Designing an antibody against a Cytophagales sorting domain protein

The target is a secretion system C-terminal sorting domain-containing protein from a Cytophagales bacterium, or possibly one domain of it.

Target sequence: MFRGQEQPLDNDFDRELTLYPNPARDQITLKSNSPLTSVQIIDPTGREIKAWTVEDTEVSLNIAALKPGTYWVRSQDVKGEPSVRTLIVE

Starting antibody Fv: VH: EVQLVESGGGLIQPGGSLRLSCSASEFTFSDSNMTWVRQAPGKGLEWVSIILLSGFTVYADSVKGRFSISRDDSRNTLYLQMNSLRAEDTAVYYCARVELKKPEDDIDIILDIWGQGTMVTVSS VL: QSALTQPPSASGSPGQSVTISCTGTRSDLRNLASVSWYQQHPGKAPKLIISEVSKRPSGVPARFSGSKSGNRASLTVSGLQTEDEADYYCSSHVKDNPKSVFGTGTKVTVL

Predicted structure:
């Protein structure tokens, strides 16, 4: 019987990154156990539509200009480790 | 008609490097996200890497750190640079066009156009 | 280790129906958001036959249909024909991530 560490792991789970609220309207907060250096919004065509340079384990970002829809939020921490979350904007 | 044509496969020794190319025609390559998928002889399909129009790249754990996906929109060409090759990298490598669809609470990834593949054999 | 499990084989006689399951076996695939199906004849590239759970691209016969409930998706080939003999793969993605996953594959044999 085999369990545990031979399962593929999603890097997002290992980093304990949270994004809220989701769905969101005009602002989101990213909270990480490692300081973030950048955040990028990728739209449903795969294009970057907004990006921030940041320096914190908790960052609040204004997304009021985003049209309603589904996006990917890609972040990177001080170690260069990326994580991705789906964002629903209402 | 829309086409993707892979090239650059061949026989290589373990530890070697190889660059695959995927030439696109009859669609606007610069508006398309792209992916590589491989299939070891007699085995199933294994996703390898995706490149989004943003430049964001994602890799399967089995190739991360060894393979690099890139594109040249002026040449309508997708690339896969494969370094530190191992016997288990032996496979037919397909490029595919990615169509993204947005269901209610996620983004769906659909491979709507495939090339015919190029064979990579890693053997002594 | 595949996160999407399919039966290794399925068979039917011409005119019968064959249903292939695709089951998410990890927590990050517990509720399959969307599923695509690909057909691969021997020596050929895969071809998209179902996207977004149940949508057929232009040119795909109506005898192919798809469905999903929870962590399980199904492809049904009704009115089975000899040219339907092929390998079939489901595909989805890791939740919140552009990483694609393929199922283990099912070889369909027409008897």
């Amino acid at each position: 019987m085999f369990r545990g560490q031979e399962q593929p792991l999603d890097n997002d789970f290992d980093r304990e990154l949270t994004l809220y609220p989701n769905p969101a309207r005009d602002q989101i907060t990213l909270k990480s156990n490692s300081p973030l250096t950048s955040v990028q919004i990728i739209d449903p065509t795969g294009r970057e539509i907004k990006a921030w340079t940041v320096e914190d384990t908790e960052v609040s970002l204004n997304i009021a200009a985003l049209k309603p829809g589904t996006y990917w939020v890609r972040s990177q921490d001080v170690k260069g480790e990326p994580s991705v979350r789906t964002l629903i904007v209402e | 008609e829309v086409q993707l044509v892979e090239s650059g496969g061949g026989l290589i020794q373990p530890g070697g490097s190889l660059r695959l190319s995927c030439s696109a025609s009859e669609f606007t390559f610069s508006d398309s996200n792209m992916t590589w998928v491989r299939q070891a002889p007699g085995k199933g399909l294994e996703w390898v890497s995706i490149i989004l129009l943003s430049g964001f790249t994602v890799y399967a754990d089995s190739v991360k750190g060894r393979f690099s996906i890139s594109r040249d929109d002026s040449r309508n060409t997708l690339y896969l640079q494969m370094n530190s090759l191992r016997a288990e990298d032996t496979a037919v490598y397909y490029c595919a066009r990615v169509e993204l669809k947005k269901p209610e609470d996620d983004i769906d990834i659909i491979l709507d156009i495939w090339g015919q593949g190029t064979m990579v054999t890693v053997s002594s | 280790q595949s996160a999407l499990t399919q039966p290794p084989s399925a068979s039917g006689s011409p005119g019968q129906s064959v249903t292939i399951s695709c089951t998410g076996t990890r927590s990050d695939l517990r509720n399959l958001a969307s599923v695509s199906w690909y057909q691969q004849h021997p020596g050929k590239a895969p071809k998209l036959i179902i996207s977004e759970v149940s949508k057929r691209p232009s040119g795909v016969p109506a005898r192919f249909s798809g469905s999903k409930s929870g962590n399980r998706a199904s492809l049904t080939v009704s009115g089975l024909q000899t040219e339907d003999e092929a390998d079939y793969y489901c595909s989805s993605h890791v939740k919140d991530n552009p990483k694609s996953v393929f199922g283990t594959g099912t070889k369909v044999t027409v008897l």

The site spans target strands bearing Ile42, Thr70 to Arg74 and Val84 to Ile88, plus the loop from Pro44 to Glu48. Binder residues are marked HC (heavy chain) or LC (light chain) and numbered sequentially along each chain; unmarked residues are the target's. Every structure and outcome here is computed rather than measured, so treat each as a plausible guess.

Q: In CDR-H2, HC Leu53 rests against Arg47 and forms a backbone hydrogen bond with Gly46. What does HC Leu53→Val do?

A: The variant ranks lower, and its position on the target is uncertain. Shorter, beta-branched valine may fit less well against this loop.

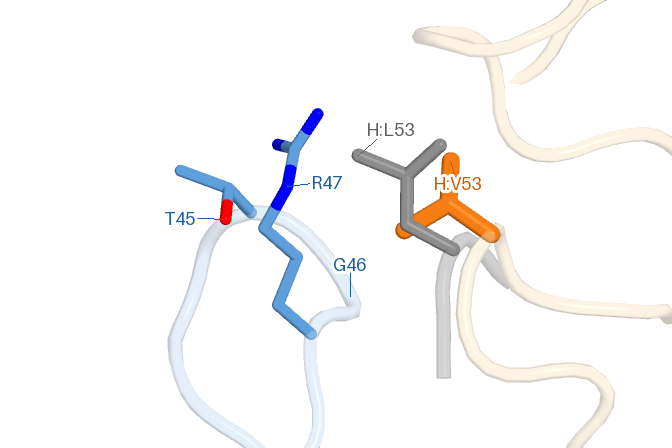
HC Leu53→Val beside Gly46 and Arg47, with the old side chain gray, the new one orange and target residues blue. Throughout, dashed lines are the polar contacts of just the one model drawn; the text goes by what most predictions agree on, which may be fewer bonds.

Q: HC Asn33 hydrogen-bonds to the Thr45 backbone, and HC Phe56 lies against Ile42, Arg74 and Val84. What about HC Asn33→Gly/Phe56→Gln?

A: This is a far poorer predicted binder, with no reliable placement. Losing either the hydrogen-bonding amide or the aromatic ring could be responsible.

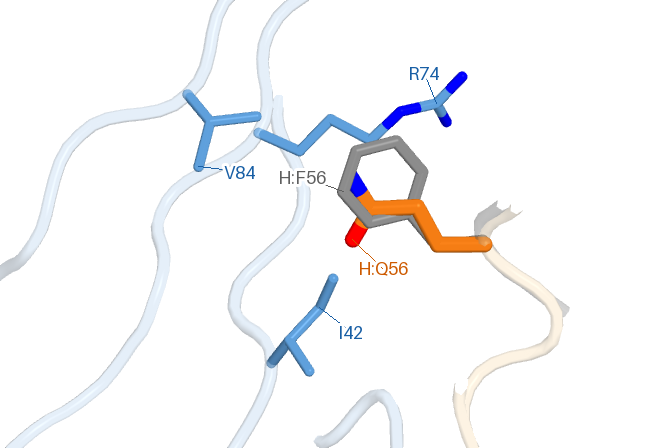
HC Phe56→Gln, overlaid on the earlier pose, with Ile42, Arg74 and Val84.

Q: HC Glu104 grazes Thr70 and Ile88, while LC Asp96 contacts Arg85 and hydrogen-bonds to Thr86. How does HC Glu104→Phe/LC Asp96→Lys fare?

A: It ranks far lower, and its contacts are unclear. Lysine near Arg85 might be repelled, but the two changes cannot be separated.

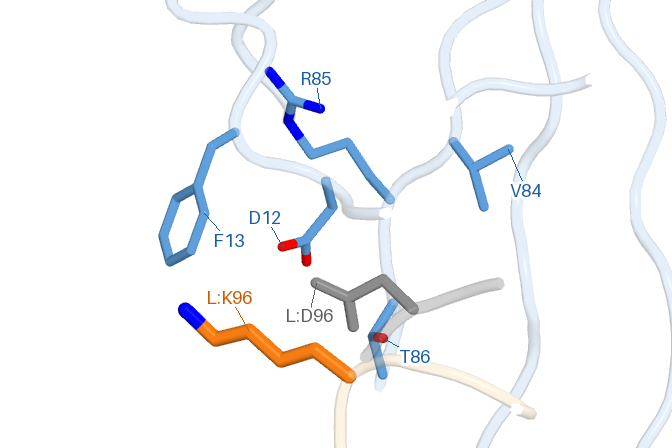
LC Asp96→Lys near Val84, Arg85 and Thr86.

Q: In CDR-L3, LC Pro98 sits against Trp72. What follows from LC Pro98→Asp?

A: A much poorer predicted binder results, without a dependable pose. Proline probably offers tryptophan a nonpolar face and stiffens the loop, both unlikely roles for aspartate.

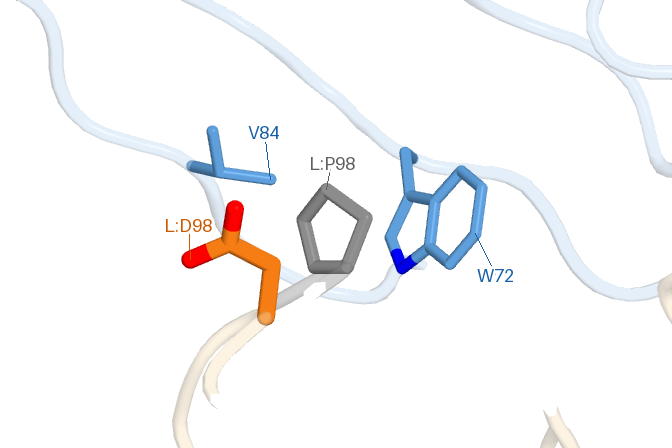
LC Pro98→Asp, overlaid on the earlier pose, with Trp72 and Val84.

Q: HC Leu53 meets Gly46 and Arg47, and HC Phe56 covers Ile42, Arg74 and Val84. What of HC Leu53→Met/Phe56→Ser?

A: The pair ranks far lower and cannot be placed with confidence. Both variants lacking this ring fare badly, which suggests it matters, though neither isolates it.

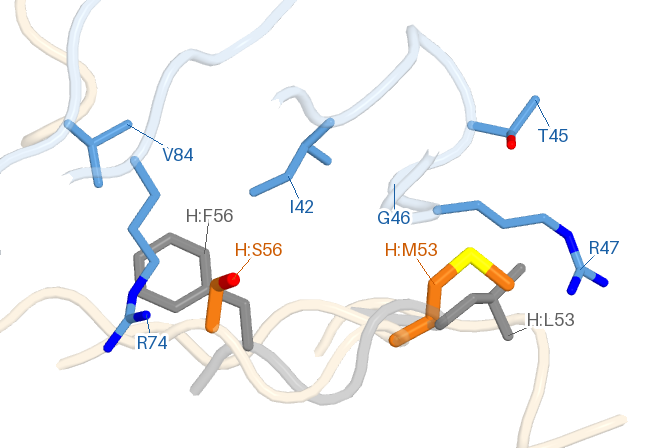
HC Leu53→Met/Phe56→Ser with Ile42, Arg47, Arg74 and Val84.

Q: LC Lys95 has no lasting contact with the target. Does LC Lys95→Arg matter?

A: The ranking is about the same, so the change is dropped. Arginine makes no stable contact either, although in a shifted pose the HC Glu104 backbone bonds to Thr70 and LC Asn97 meets Val84.

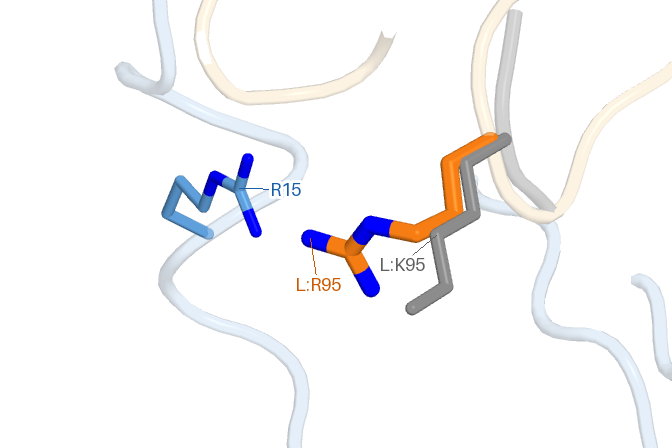
LC Lys95→Arg with Arg15.

Q: LC Asp96 lies against Arg85 and Thr86, hydrogen-bonding to the latter. What happens with LC Asp96→Asn?

A: It ranks about level and is not kept. Asparagine still touches Arg85 and bonds to Thr86, including its backbone, while LC Pro98 gains Val84. The negative charge appears dispensable.

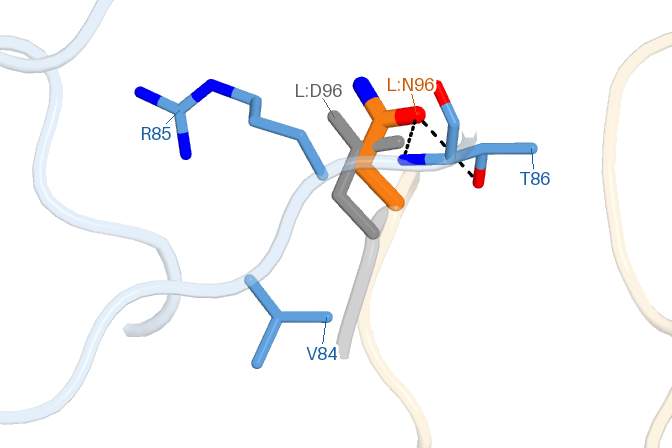
LC Asp96→Asn beside Val84, Arg85 and Thr86.

Q: HC Leu52 nestles against Ile42 and Trp72. How does HC Leu52→Phe compare?

A: Predicted binding is much the same, and leucine stays. The ring holds Trp72 but not Ile42; as the pose moves, LC Pro98 reaches Val84 and HC Asp106 loses its bond to Thr86. Gains and losses may cancel.

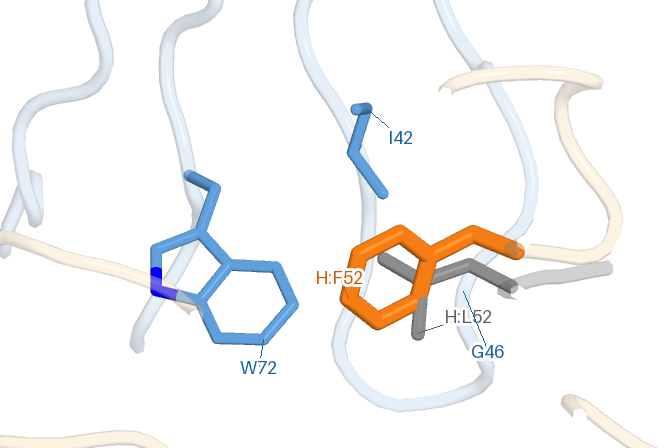
HC Leu52→Phe with Ile42, Gly46 and Trp72.

Q: In CDR-H3, HC Lys102 leans on Pro44. What does the charge reversal HC Lys102→Glu bring?

A: It ranks higher and becomes the working design. Glutamate keeps Pro44, touches Thr70 and hydrogen-bonds to its backbone, plausibly anchoring the loop. The pose shifts, bringing HC Leu100 to Thr45 and HC Asp105 to Ile88, while the bond from HC Asp106 to Thr86 disappears.

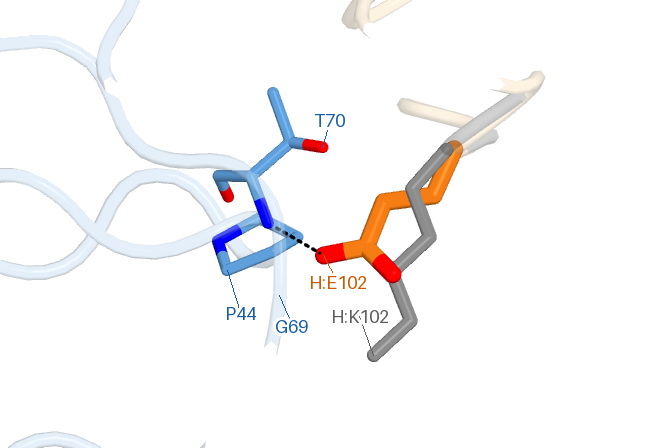
HC Lys102→Glu with Pro44, Gly69 and Thr70.

Q: HC Glu102 now touches Pro44 and Thr70 and bonds to the Thr70 backbone. What about HC Glu102→Leu?

A: The variant ranks far below the working design. Leucine touches both residues and LC Pro98 gains Val84, but the hydrogen bond is gone. This position seems to favor an acceptor, which neither leucine's nor lysine's side chain supplies.

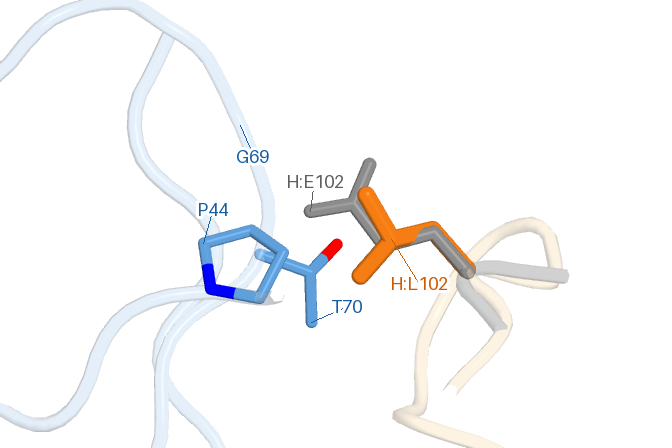
HC Glu102→Leu with Pro44, Gly69 and Thr70.

Q: HC Val58 makes no consistent contact, and LC Asn97 now only brushes Trp72 and Val84. How does HC Val58→Phe/LC Asn97→Gln do?

A: It is a better predicted binder, and both changes join the working design. Phenylalanine lies against Val84 and glutamine bonds to that residue's backbone, so extra reach may help at either position. In the adjusted pose, HC Phe56 trades Val84 for Gln40, HC Ser54 leaves Ile42, and LC Asp96 settles against Thr86 but loses a bond to its backbone.

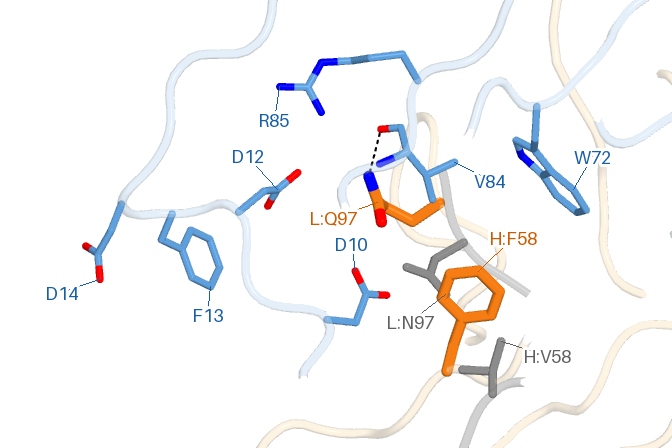
HC Val58→Phe/LC Asn97→Gln with Trp72, Val84 and Arg85.

Q: In CDR-L1, LC Asn31 has no regular partner on the target. What does LC Asn31→Asp do?

A: The ranking hardly moves, and the change is left out. Aspartate finds no partner either, which may explain why, though LC Asp96 loses its packing against Thr86.

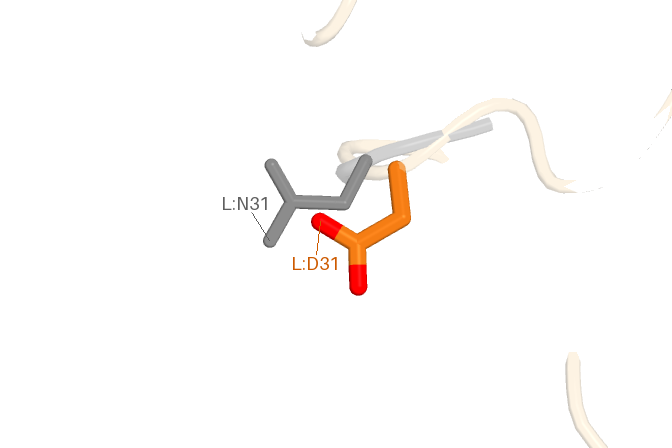
LC Asn31→Asp, with no target residue near enough to draw.

Q: HC Thr57 lacks a stable contact, whereas HC Ile107 lies across Thr70, Tyr71 and Trp72. What comes of HC Thr57→Ile/Ile107→Val?

A: This is a far poorer predicted binder, with no trustworthy pose. Trimming isoleucine may loosen the fit on that strand, but the other change could also disturb CDR-H2.

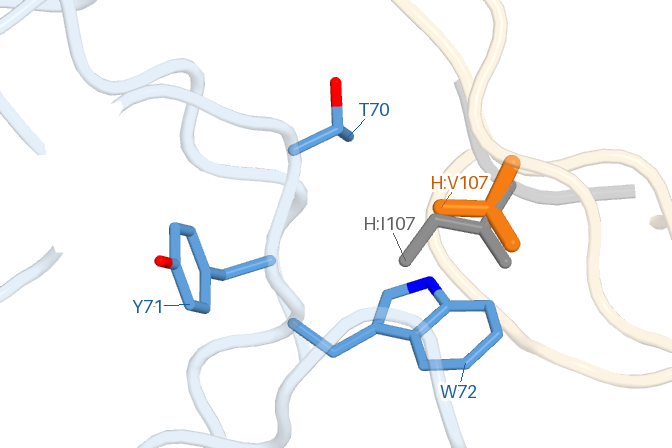
HC Ile107→Val with Thr70, Tyr71 and Trp72.

Q: HC Leu53 engages Gly46 and Arg47, and LC Asp96 engages Arg85 and Thr86. Where does HC Leu53→Gln/LC Asp96→Gln rank?

A: Far lower. HC Gln53 touches Gly46 and Arg47, but its backbone now bonds to Arg3; LC Gln96 meets Ile88 and bonds through its backbone to Trp72. Among other rearrangements, HC Phe56 gains Trp72, HC Leu52 leaves Ile42, and HC Asp31 loses its salt bridge with Arg47. The new contacts apparently cannot replace the old, and either change could be the cause.

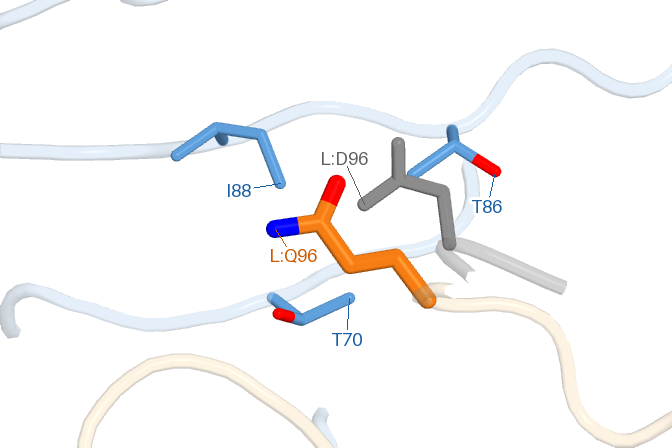
LC Asp96→Gln with Thr70, Thr86 and Ile88, the old binder overlaid on the new pose.

Q: HC Leu52 now contacts Ile42, Gly46 and Trp72. What about its isomer, HC Leu52→Ile?

A: It ranks lower. Isoleucine retains only Ile42, and LC Gln97 loses its bond to the Val84 backbone. Since phenylalanine keeps Trp72 and is tolerated in the starting design, reaching that tryptophan probably matters.

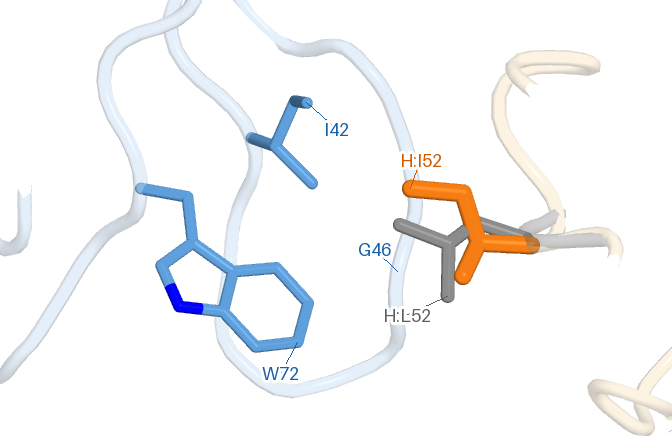
HC Leu52→Ile with Ile42, Gly46 and Trp72.

Q: In CDR-H3, HC Pro103 makes no persistent contact. What is the effect of HC Pro103→Val?

A: The variant ranks higher and is kept. Valine only skims Thr70, while HC Asp106 gains packing against Thr86. Direct contact explains little; removing proline may let the loop settle differently.

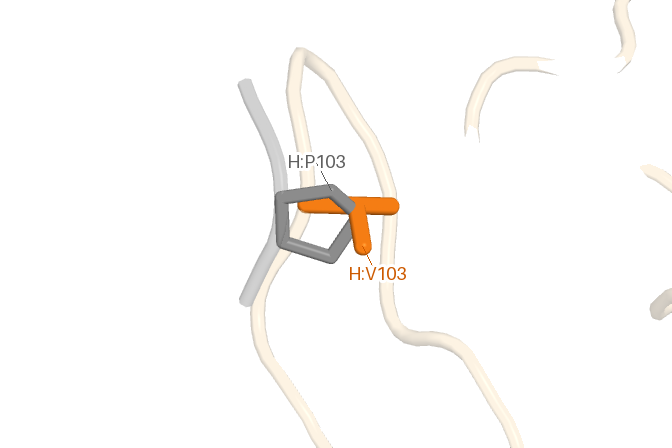
HC Pro103→Val, with no target residue near enough to draw.

The best design overall carries HC Val58→Phe/Lys102→Glu/Pro103→Val and LC Asn97→Gln. It is a far better predicted binder than the start, with a confidently modelled interface.

Final sequence: VH: EVQLVESGGGLIQPGGSLRLSCSASEFTFSDSNMTWVRQAPGKGLEWVSIILLSGFTFYADSVKGRFSISRDDSRNTLYLQMNSLRAEDTAVYYCARVELKEVEDDIDIILDIWGQGTMVTVSS VL: QSALTQPPSASGSPGQSVTISCTGTRSDLRNLASVSWYQQHPGKAPKLIISEVSKRPSGVPARFSGSKSGNRASLTVSGLQTEDEADYYCSSHVKDQPKSVFGTGTKVTVL

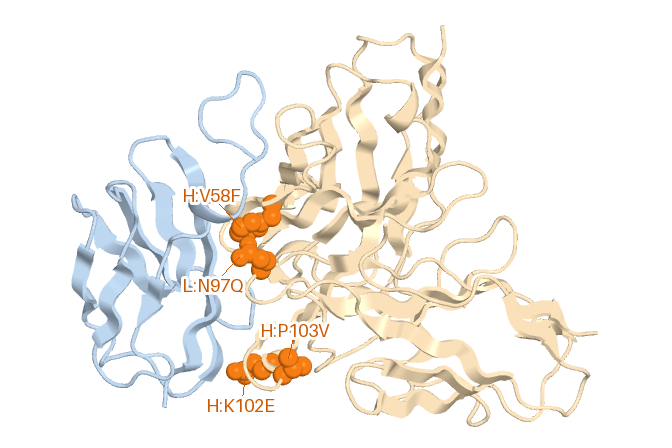
The final complex, with the target pale blue, the binder pale orange and side chains that differ from the start as orange spheres.

The predictions favor nonpolar cover over the target's strands: HC Leu52, HC Leu100, HC Ile107 and LC Pro98 around Trp72, HC Phe56 on Ile42 and Arg74, and HC Phe58 on Val84.

Around that patch they favor polar partners, especially for the target's backbone: glutamate at HC 102 for Thr70, asparagine at HC 33 for Thr45, and glutamine at LC 97 for Val84, though this last is tested only with HC Phe58. Aspartate or asparagine suits LC 96, facing Thr86. The backbones of HC Leu53 and HC Ser54 hold Gly46, HC Asp31 pairs with Arg47, and valine is preferred to proline at HC 103.

The predictions argue against beta-branched replacements at HC 52 and HC 53, leucine at HC 102 and aspartate at LC 98. On the weaker evidence of paired changes, they also discourage removing the HC Phe56 ring, shortening HC Ile107, or placing longer side chains at LC 96.